# A nanobody against a DUF3343 domain-containing protein from Actinomycetota

Target sequence: MLFKSGWRNQQTKENLVQDYSVVTFYSTHHALKAEKVLKKEVEILVVPVPRSISANCGIALKFPTSEAKKTEEILARNRVAFEGIFPWPNG

Starting nanobody (numbered sequentially along the chain): QVQLQESGGGLVQAGGSLRLTCALSERTSDIHVLGWFRQPPGKEREFVASLWWDLDLTHYTDSVKGRFTISRDNAENTLYLQMNSLKTEDTAVYYCAALTRPFILRPDNADYWGQGTQVTVSS

Backbone model:
């Protein structure tokens, strides 16, 4: 990228907009195991399950949607069961 | 076996609108997510939009947000893509796809595909 003299005071510096997803779980145990195996490879955050989604466990893991395939593969490889993966409401 | 059939493609001027339709041959309770992909000339198939069938959840690729709307008619077993403010870069073969798991729909995980409908946007 070329040097952008003066533009730091402008909205022309692109704000990176990133879609997020959440993975939901059958129990708190599943969620904590998932967090342990994912945190070293995927940017995750523990969040409450959004009200638009029904889940058996009230906590979920939020991550960038671009990481959804990787997240699914890591959970499968570590034999961590999960209920589903849904878009995070960007409200 | 679920069959997906797209229709509504065609030639349209930039700035115009089209509505794509995807008819499902039968309803099955195991379909969780439906969506649209497109393949521009000489490029790989790319995600456009998805809809969780039983939830009020949709997802769009950034380049179509605010211009495209995915929707469904449960009684008719039909998925729609309303495409407004069309641009020449929207030119592609559009594919309907379905996924039998409640996951993010991707080209590599879709369980059913339609045959595609051509959308051509002229300047």
């Amino acid at each position: 990228m070329l040097f952008k003299s003066g533009w730091r005071n402008q909205q022309t510096k692109e704000n990176l907009v990133q879609d997020y997803s959440v993975v939901t779980f059958y129990s708190t145990h599943h969620a904590l195991k998932a967090e342990k195996v994912l945190k070293k490879e995927v940017e995750i955050l523990v969040v409450p399950v959004p009200r638009s989604i029904s889940a058996n466990c009230g906590i979920a893991l939020k991550f960038p949607t671009s990481e959804a395939k990787k997240t699914e593969e890591i959970l499968a490889r570590n034999r961590v069961a999960f209920e589903g993966i849904f878009p995070w409401p960007n409200g | 076996q679920v069959q997906l059939q797209e229709s509504g493609g065609g030639l349209v001027q930039a700035g115009g609108s089209l509505r794509l339709t995807c008819a499902l041959s039968e309803r099955t309770s195991d379909i969780h997510v439906l969506g649209w992909f497109r393949q521009p000339p000489g490029k790989e198939r790319e995600f456009v939009a998805s809809l969780w069938w039983d939830l009020d959840l949709t997802h769009y690729t950034d380049s179509v947000k605010g211009r495209f709307t995915i929707s469904r008619d449960n009684a008719e077993n039909t998925l729609y893509l309303q495409m407004n403010s069309l641009k020449t870069e929207d030119t592609a073969v559009y594919y309907c796809a379905a996924l039998t798991r409640p996951f993010i729909l991707r080209p590599d995980n879709a369980d059913y595909w339609g045959q595609g409908t051509q959308v051509t946007v002229s300047s």

All structures and outcomes here were computed, and none was confirmed by experiment.

## The CDR3 loop

For the T100R mutant, predicted affinity improved over the starting design. Neither threonine nor arginine at this CDR3 position touched the target steadily, so the contacts did not explain the gain. The mutant became the parent sequence.

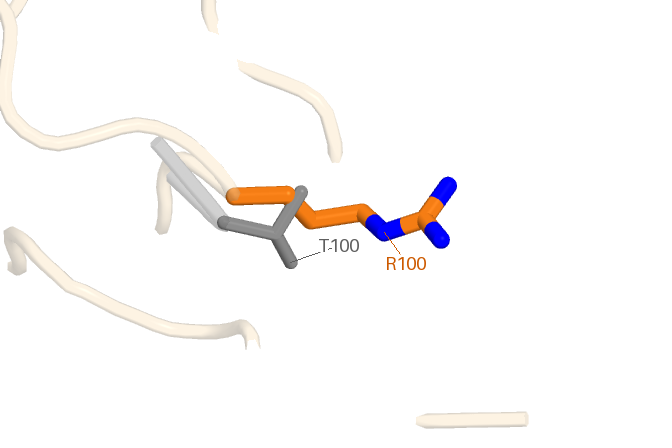
T100R, with the old side chain gray and the new one orange; target residues, blue in other close-ups, are too distant to appear. Each close-up shows one of several predicted models, with close polar atoms joined by dashes; the text goes by what most predictions agree on, which may be fewer bonds.

The F103A mutant was predicted to bind far better and was carried forward. Phe103 in CDR3 had packed against target Glu72, Phe82 and Gly84, whereas alanine only grazed Glu72 and Ile85. Removing the ring may have let the binder seat more closely: its Trp52 gained a hydrogen bond to the backbone of target Ile85, its His59 reached target Thr65, and its Arg101 formed a salt bridge with target Glu72.

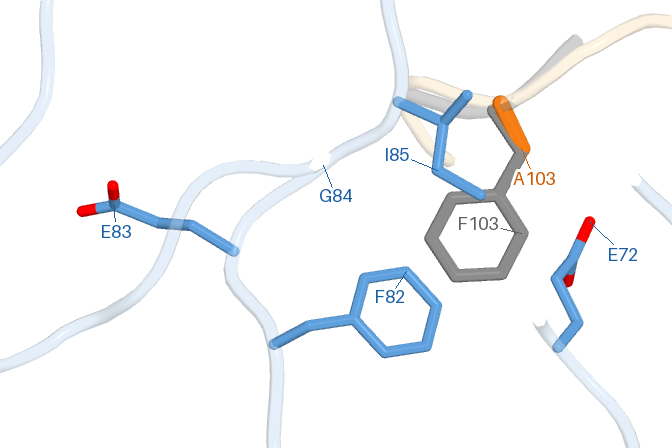
F103A beside target Glu72, Phe82, Gly84 and Ile85.

D56G+I104Y+R106W was likely a better binder and became the parent sequence. Position 56 in CDR2 made no steady contact either way. In CDR3, Tyr104 kept isoleucine's packing on target Thr65, Ala68 and Ile85, added Ser21 and Pro87, and hydrogen-bonded to Ser21. Trp106 gave up arginine's salt bridge with target Glu72 but covered Ala68 as well as Lys69. Binder Leu55 gained target Ile53, while binder His59 lost its packing. Broader burial plausibly helped, though this mutant could not separate the replacements.

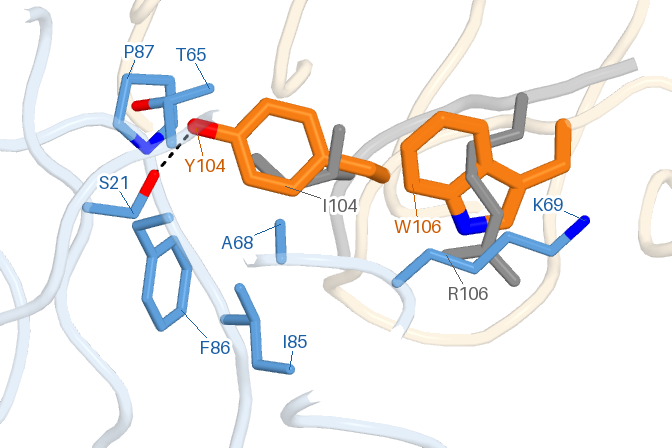
I104Y and R106W with target Ser21, Thr65, Ala68, Lys69 and Ile85.

The R101H mutant's affinity probably sank far below that of the parent sequence, and no reliable complex emerged. Histidine is shorter and mostly uncharged, so it presumably could not maintain this CDR3 arginine's salt bridge with target Glu72.

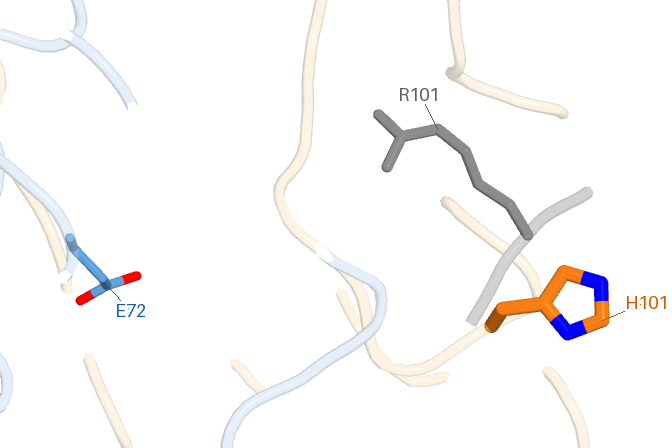
R101H near target Glu72.

## CDR2 and CDR3 around the target's Ile85–Pro87 strand

For L57F+H59Q+D108T, predicted affinity declined. In CDR2, Phe57 kept leucine's contacts with target Ile53, Phe86, Pro87 and Pro89, and Gln59 packed on Pro87 where histidine had brushed Thr65. In CDR3, Thr108 lost aspartate's salt bridge with target Lys69. Binder Arg101 gained packing on target Phe82, but framework Lys65 lost its bridge to target Asp19. The lost charge pairs may have outweighed the added packing.

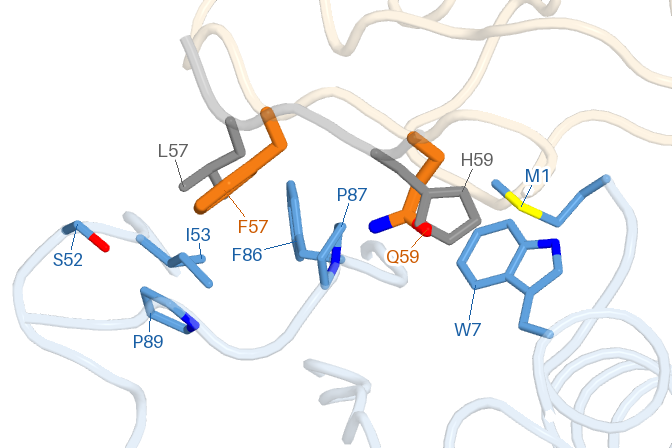
L57F and H59Q with target Ile53, Phe86, Pro87 and Pro89.

W52A+L57I+A103Y was predicted to bind far worse, with no dependable binding mode. It removed the CDR2 tryptophan that bonded to target Ile85 and packed on Phe86 and Pro87, changed the branching of nearby Leu57, and restored a ring at CDR3 position 103. Any of these could have contributed.

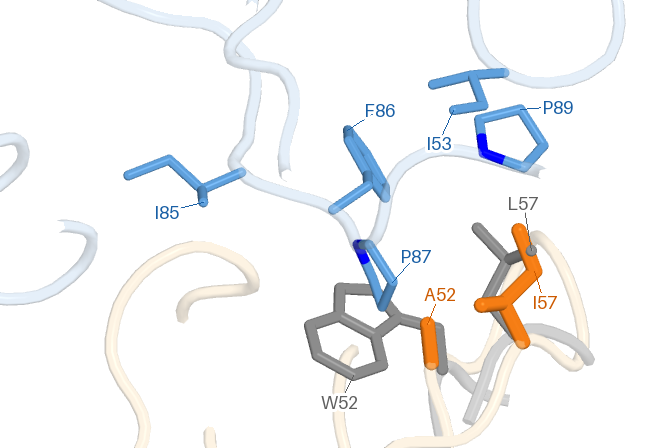
W52A and L57I, overlaid on the parent's pose, with target Ile85, Phe86 and Pro87.

Y104W was likely a far poorer binder than the parent sequence and could not be placed with confidence. Tyrosine had fitted among target Ser21, Thr65, Ala68, Ile85 and Pro87. Tryptophan lacks the hydroxyl, but so had the earlier isoleucine, which suggests that its bulk or shape was the greater problem.

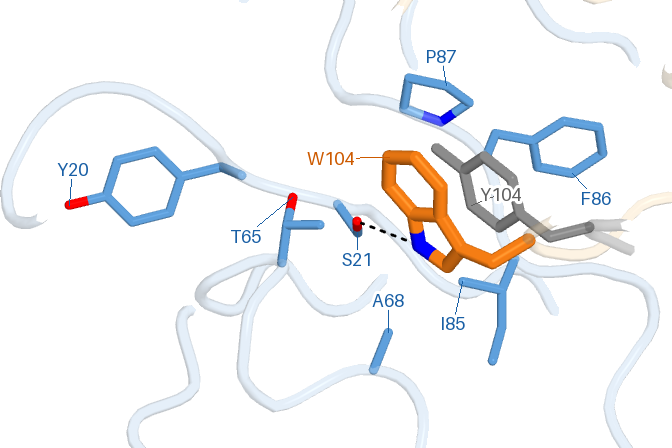
Y104W among target Ser21, Thr65, Ala68 and Ile85.

The L55P mutant's affinity probably stayed level, and the parent sequence was kept. In CDR2, proline still packed on target Phe86 and traded Ile53 for Ser52, while binder Trp106 lost target Ala68. The leucine seemed dispensable.

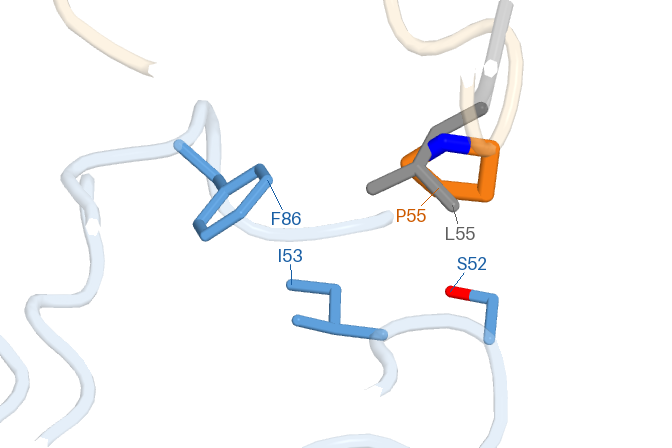
L55P with target Ser52, Ile53 and Phe86.

For L57Y+P102D+Y104S, predicted affinity fell sharply, leaving no trustworthy complex. Pro102 in CDR3 had packed on target Gly84 and Phe86 and formed a backbone-to-backbone hydrogen bond with Ile85. Aspartate may have loosened the loop and put charge against this nonpolar surface. Ser104 also removed a large contact area, and Tyr57 added polar bulk, so the cause remained unresolved.

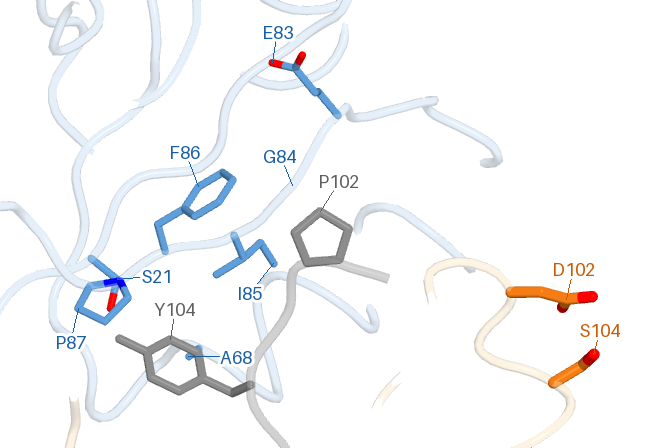
P102D and Y104S, overlaid on the parent's pose, with target Ser21, Gly84, Ile85 and Phe86.

L55W was predicted to bind about as well as the parent sequence and was not adopted. Tryptophan packed on the same target residues as leucine, Ile53 and Phe86, so the larger ring apparently found room but nothing more to grip.

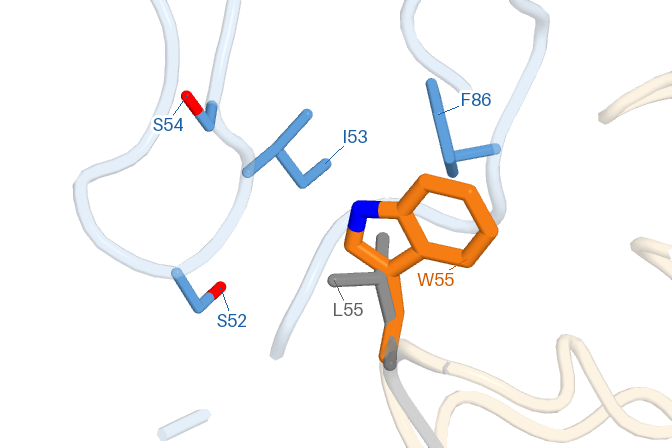
L55W with target Ile53 and Phe86.

## CDR3 against the target's Ala68–Glu72 helix

H59D+Y104R+W106F was likely a far poorer binder, with no convincing placement. His59 had scarcely touched the target, and Phe106 offered a smaller ring to target Ala68 and Lys69. Arg104, which brought charge into tyrosine's largely nonpolar site, was a plausible but unisolated cause.

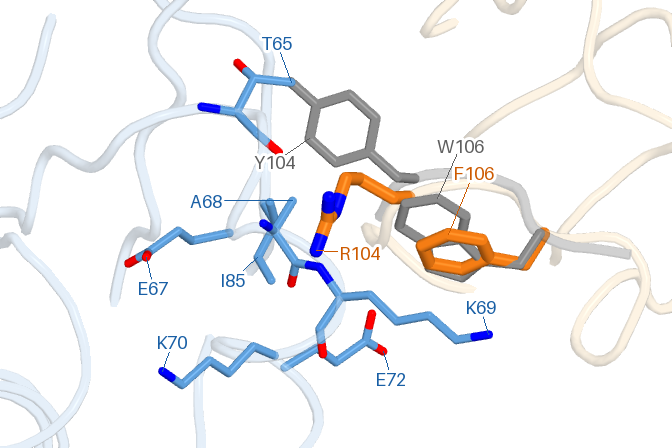
Y104R and W106F, overlaid on the parent's pose, with target Thr65, Ala68, Lys69 and Ile85.

The affinity of P102T+Y104K+W106E probably dropped far below that of the parent sequence, and its position on the target was uncertain. Three rings that had packed on the target's strand and helix became polar or charged side chains, presumably sacrificing much of the buried surface.

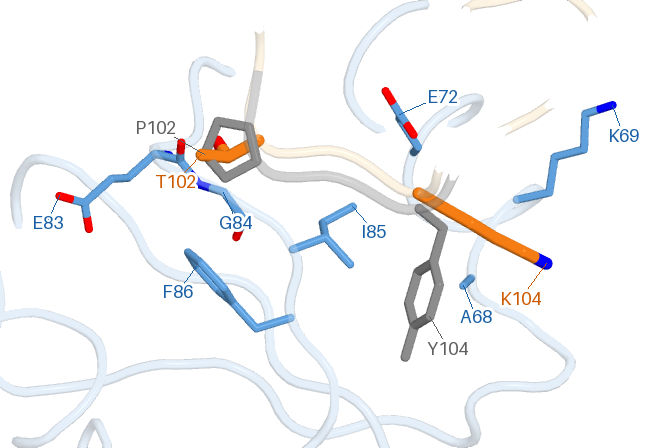
P102T and Y104K, overlaid on the parent's pose, with target Ala68, Gly84, Ile85 and Phe86.

For the W106R reversion, predicted affinity declined. Arginine regained its salt bridge with target Glu72 and still packed on Lys69, but lost Ala68 and placed a positive charge near that lysine. Binder Leu57 also lost target Ile53. This single replacement suggested that neutral packing suited the helix better here than another charge pair.

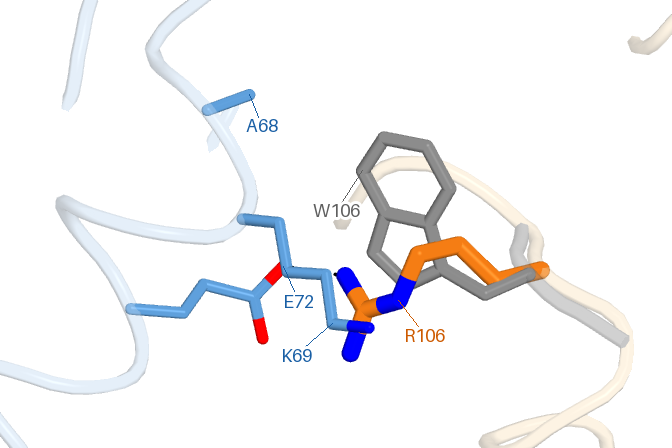
W106R with target Ala68, Lys69 and Glu72.

D108F was predicted to bind far worse and gave no reliable complex. Phenylalanine could not replace aspartate's salt bridge with target Lys69. The mutant containing Thr108 had stayed in place without that bridge, so the ring's bulk may have added to the loss.

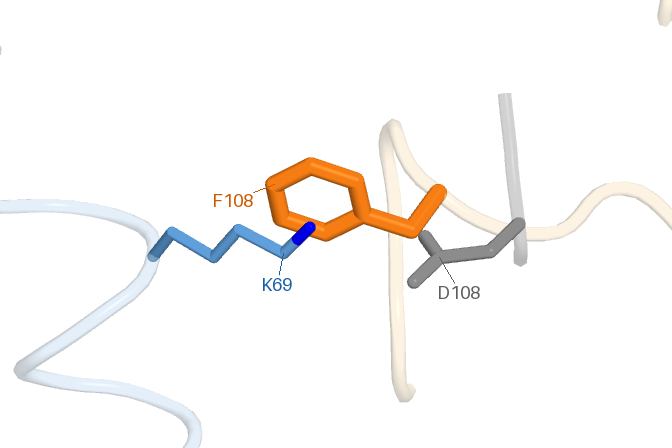
D108F, overlaid on the parent's pose, near target Lys69.

## Binder contacts at Ile53, Ser21 and Lys69 of the target

L55V+Y104F+D108R was likely a far poorer binder, without a credible binding mode. Val55 shortened a side chain at a tolerant site, Phe104 removed the hydroxyl available to target Ser21, and Arg108 reversed the charge facing target Lys69. Repulsion was a reasonable suspect, though the replacements were not separated.

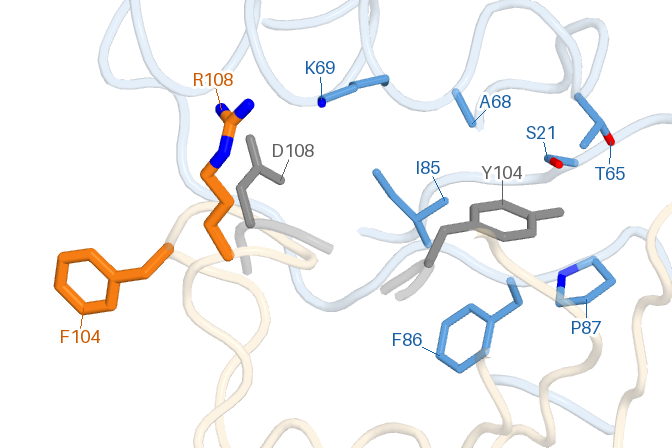
Y104F and D108R, overlaid on the parent's pose, with target Ser21, Ala68, Lys69 and Ile85.

The Y104P mutant's affinity probably sank far below that of the parent sequence, with no well-supported complex. Proline presumably could not fill tyrosine's site between target Ser21 and Ile85, and may also have distorted CDR3.

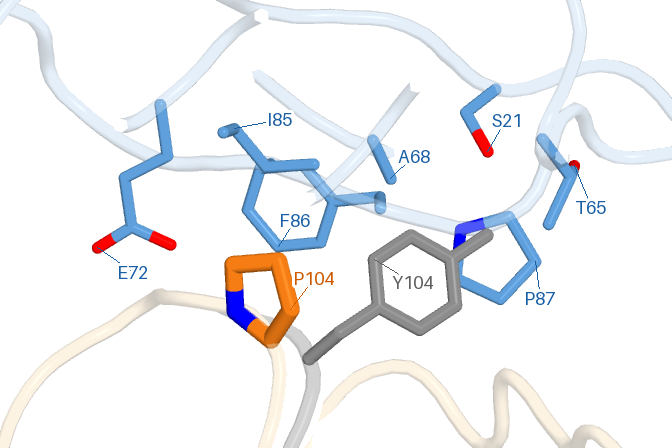
Y104P, overlaid on the parent's pose, with target Ser21, Thr65, Ala68 and Ile85.

For L55R, predicted affinity held steady, and leucine was retained. Arginine kept the packing on target Ile53 and Phe86, presumably through its hydrocarbon stem, and added a hydrogen bond to the Ile53 backbone that brought no clear benefit.

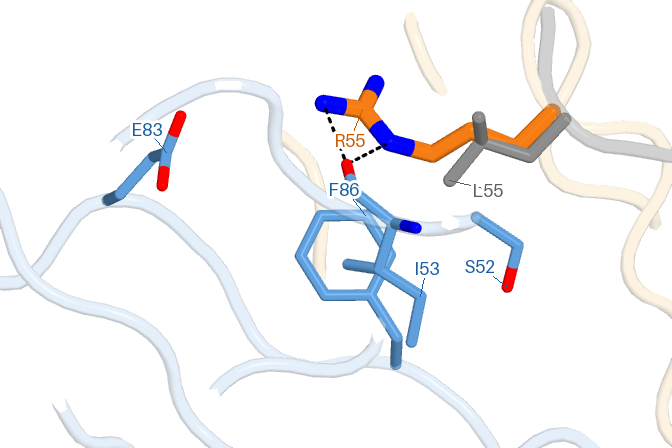
L55R with target Ile53 and Phe86.

D108Y was predicted to bind far worse, and its placement was unreliable. Like phenylalanine, tyrosine put a bulky, uncharged ring where aspartate had paired with target Lys69, and its hydroxyl apparently did not compensate.

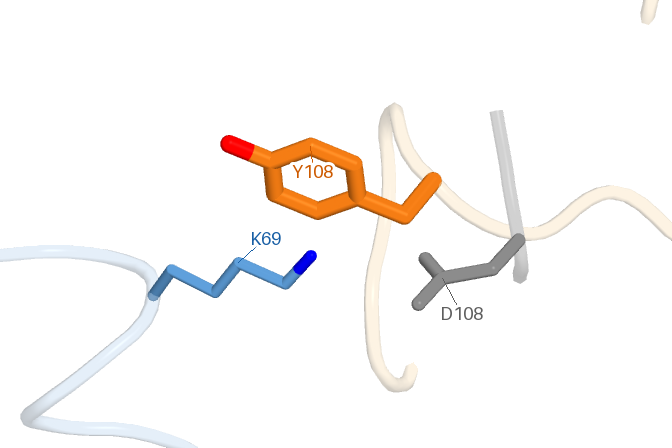
D108Y, overlaid on the parent's pose, near target Lys69.

L55N+L57F+Y104N was likely a far poorer binder, with no dependable complex. Both CDR2 leucines had packed on target Ile53 and Phe86, but position 55 had proved tolerant and Phe57 had earlier preserved its contacts. That pointed tentatively to Asn104, a small polar substitute for tyrosine's broad packing.

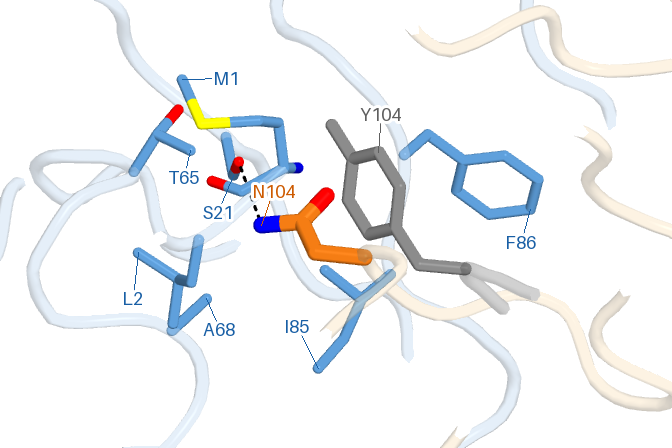
Y104N with target Ser21, Thr65, Ala68 and Ile85.

## The whole interface

The best design carried T100R+F103A+D56G+I104Y+R106W. It had a confidently modelled interface and was predicted to bind far better than the starting nanobody.

Final sequence: QVQLQESGGGLVQAGGSLRLTCALSERTSDIHVLGWFRQPPGKEREFVASLWWDLGLTHYTDSVKGRFTISRDNAENTLYLQMNSLKTEDTAVYYCAALRRPAYLWPDNADYWGQGTQVTVSS

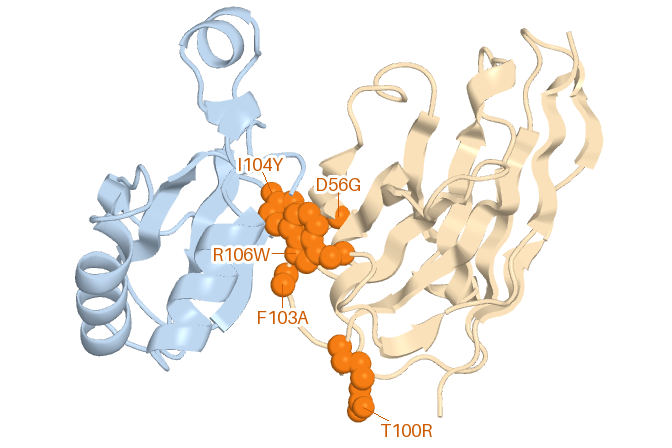
The final complex, with the target pale blue, the binder pale orange and side chains that differ from the start as orange spheres.

The predictions favored a nonpolar grip on the target's Ile85–Pro87 strand, supplied by binder Trp52, Leu57 and Pro102, with Trp52 and Pro102 also hydrogen-bonding to the Ile85 backbone. They preferred small alanine to phenylalanine at binder position 103. Tyrosine suited position 104, spanning the target's strand and helix and bonding to its Ser21, while neutral Trp106 covered target Ala68 and Lys69.

Around this core, the predictions favored complementary charges: binder Arg101 with target Glu72, binder Asp108 with target Lys69, and binder Lys65 with target Asp19. Binder Arg100 helped for reasons the contacts did not reveal, and position 55 accepted proline, tryptophan or arginine without gain.

The binder replacements to avoid, by these predictions, were histidine at 101, tryptophan or proline at 104, arginine at 106 and aromatic rings at 108. Small polar or charged residues at 104 were also suspect, though they appeared only alongside other replacements.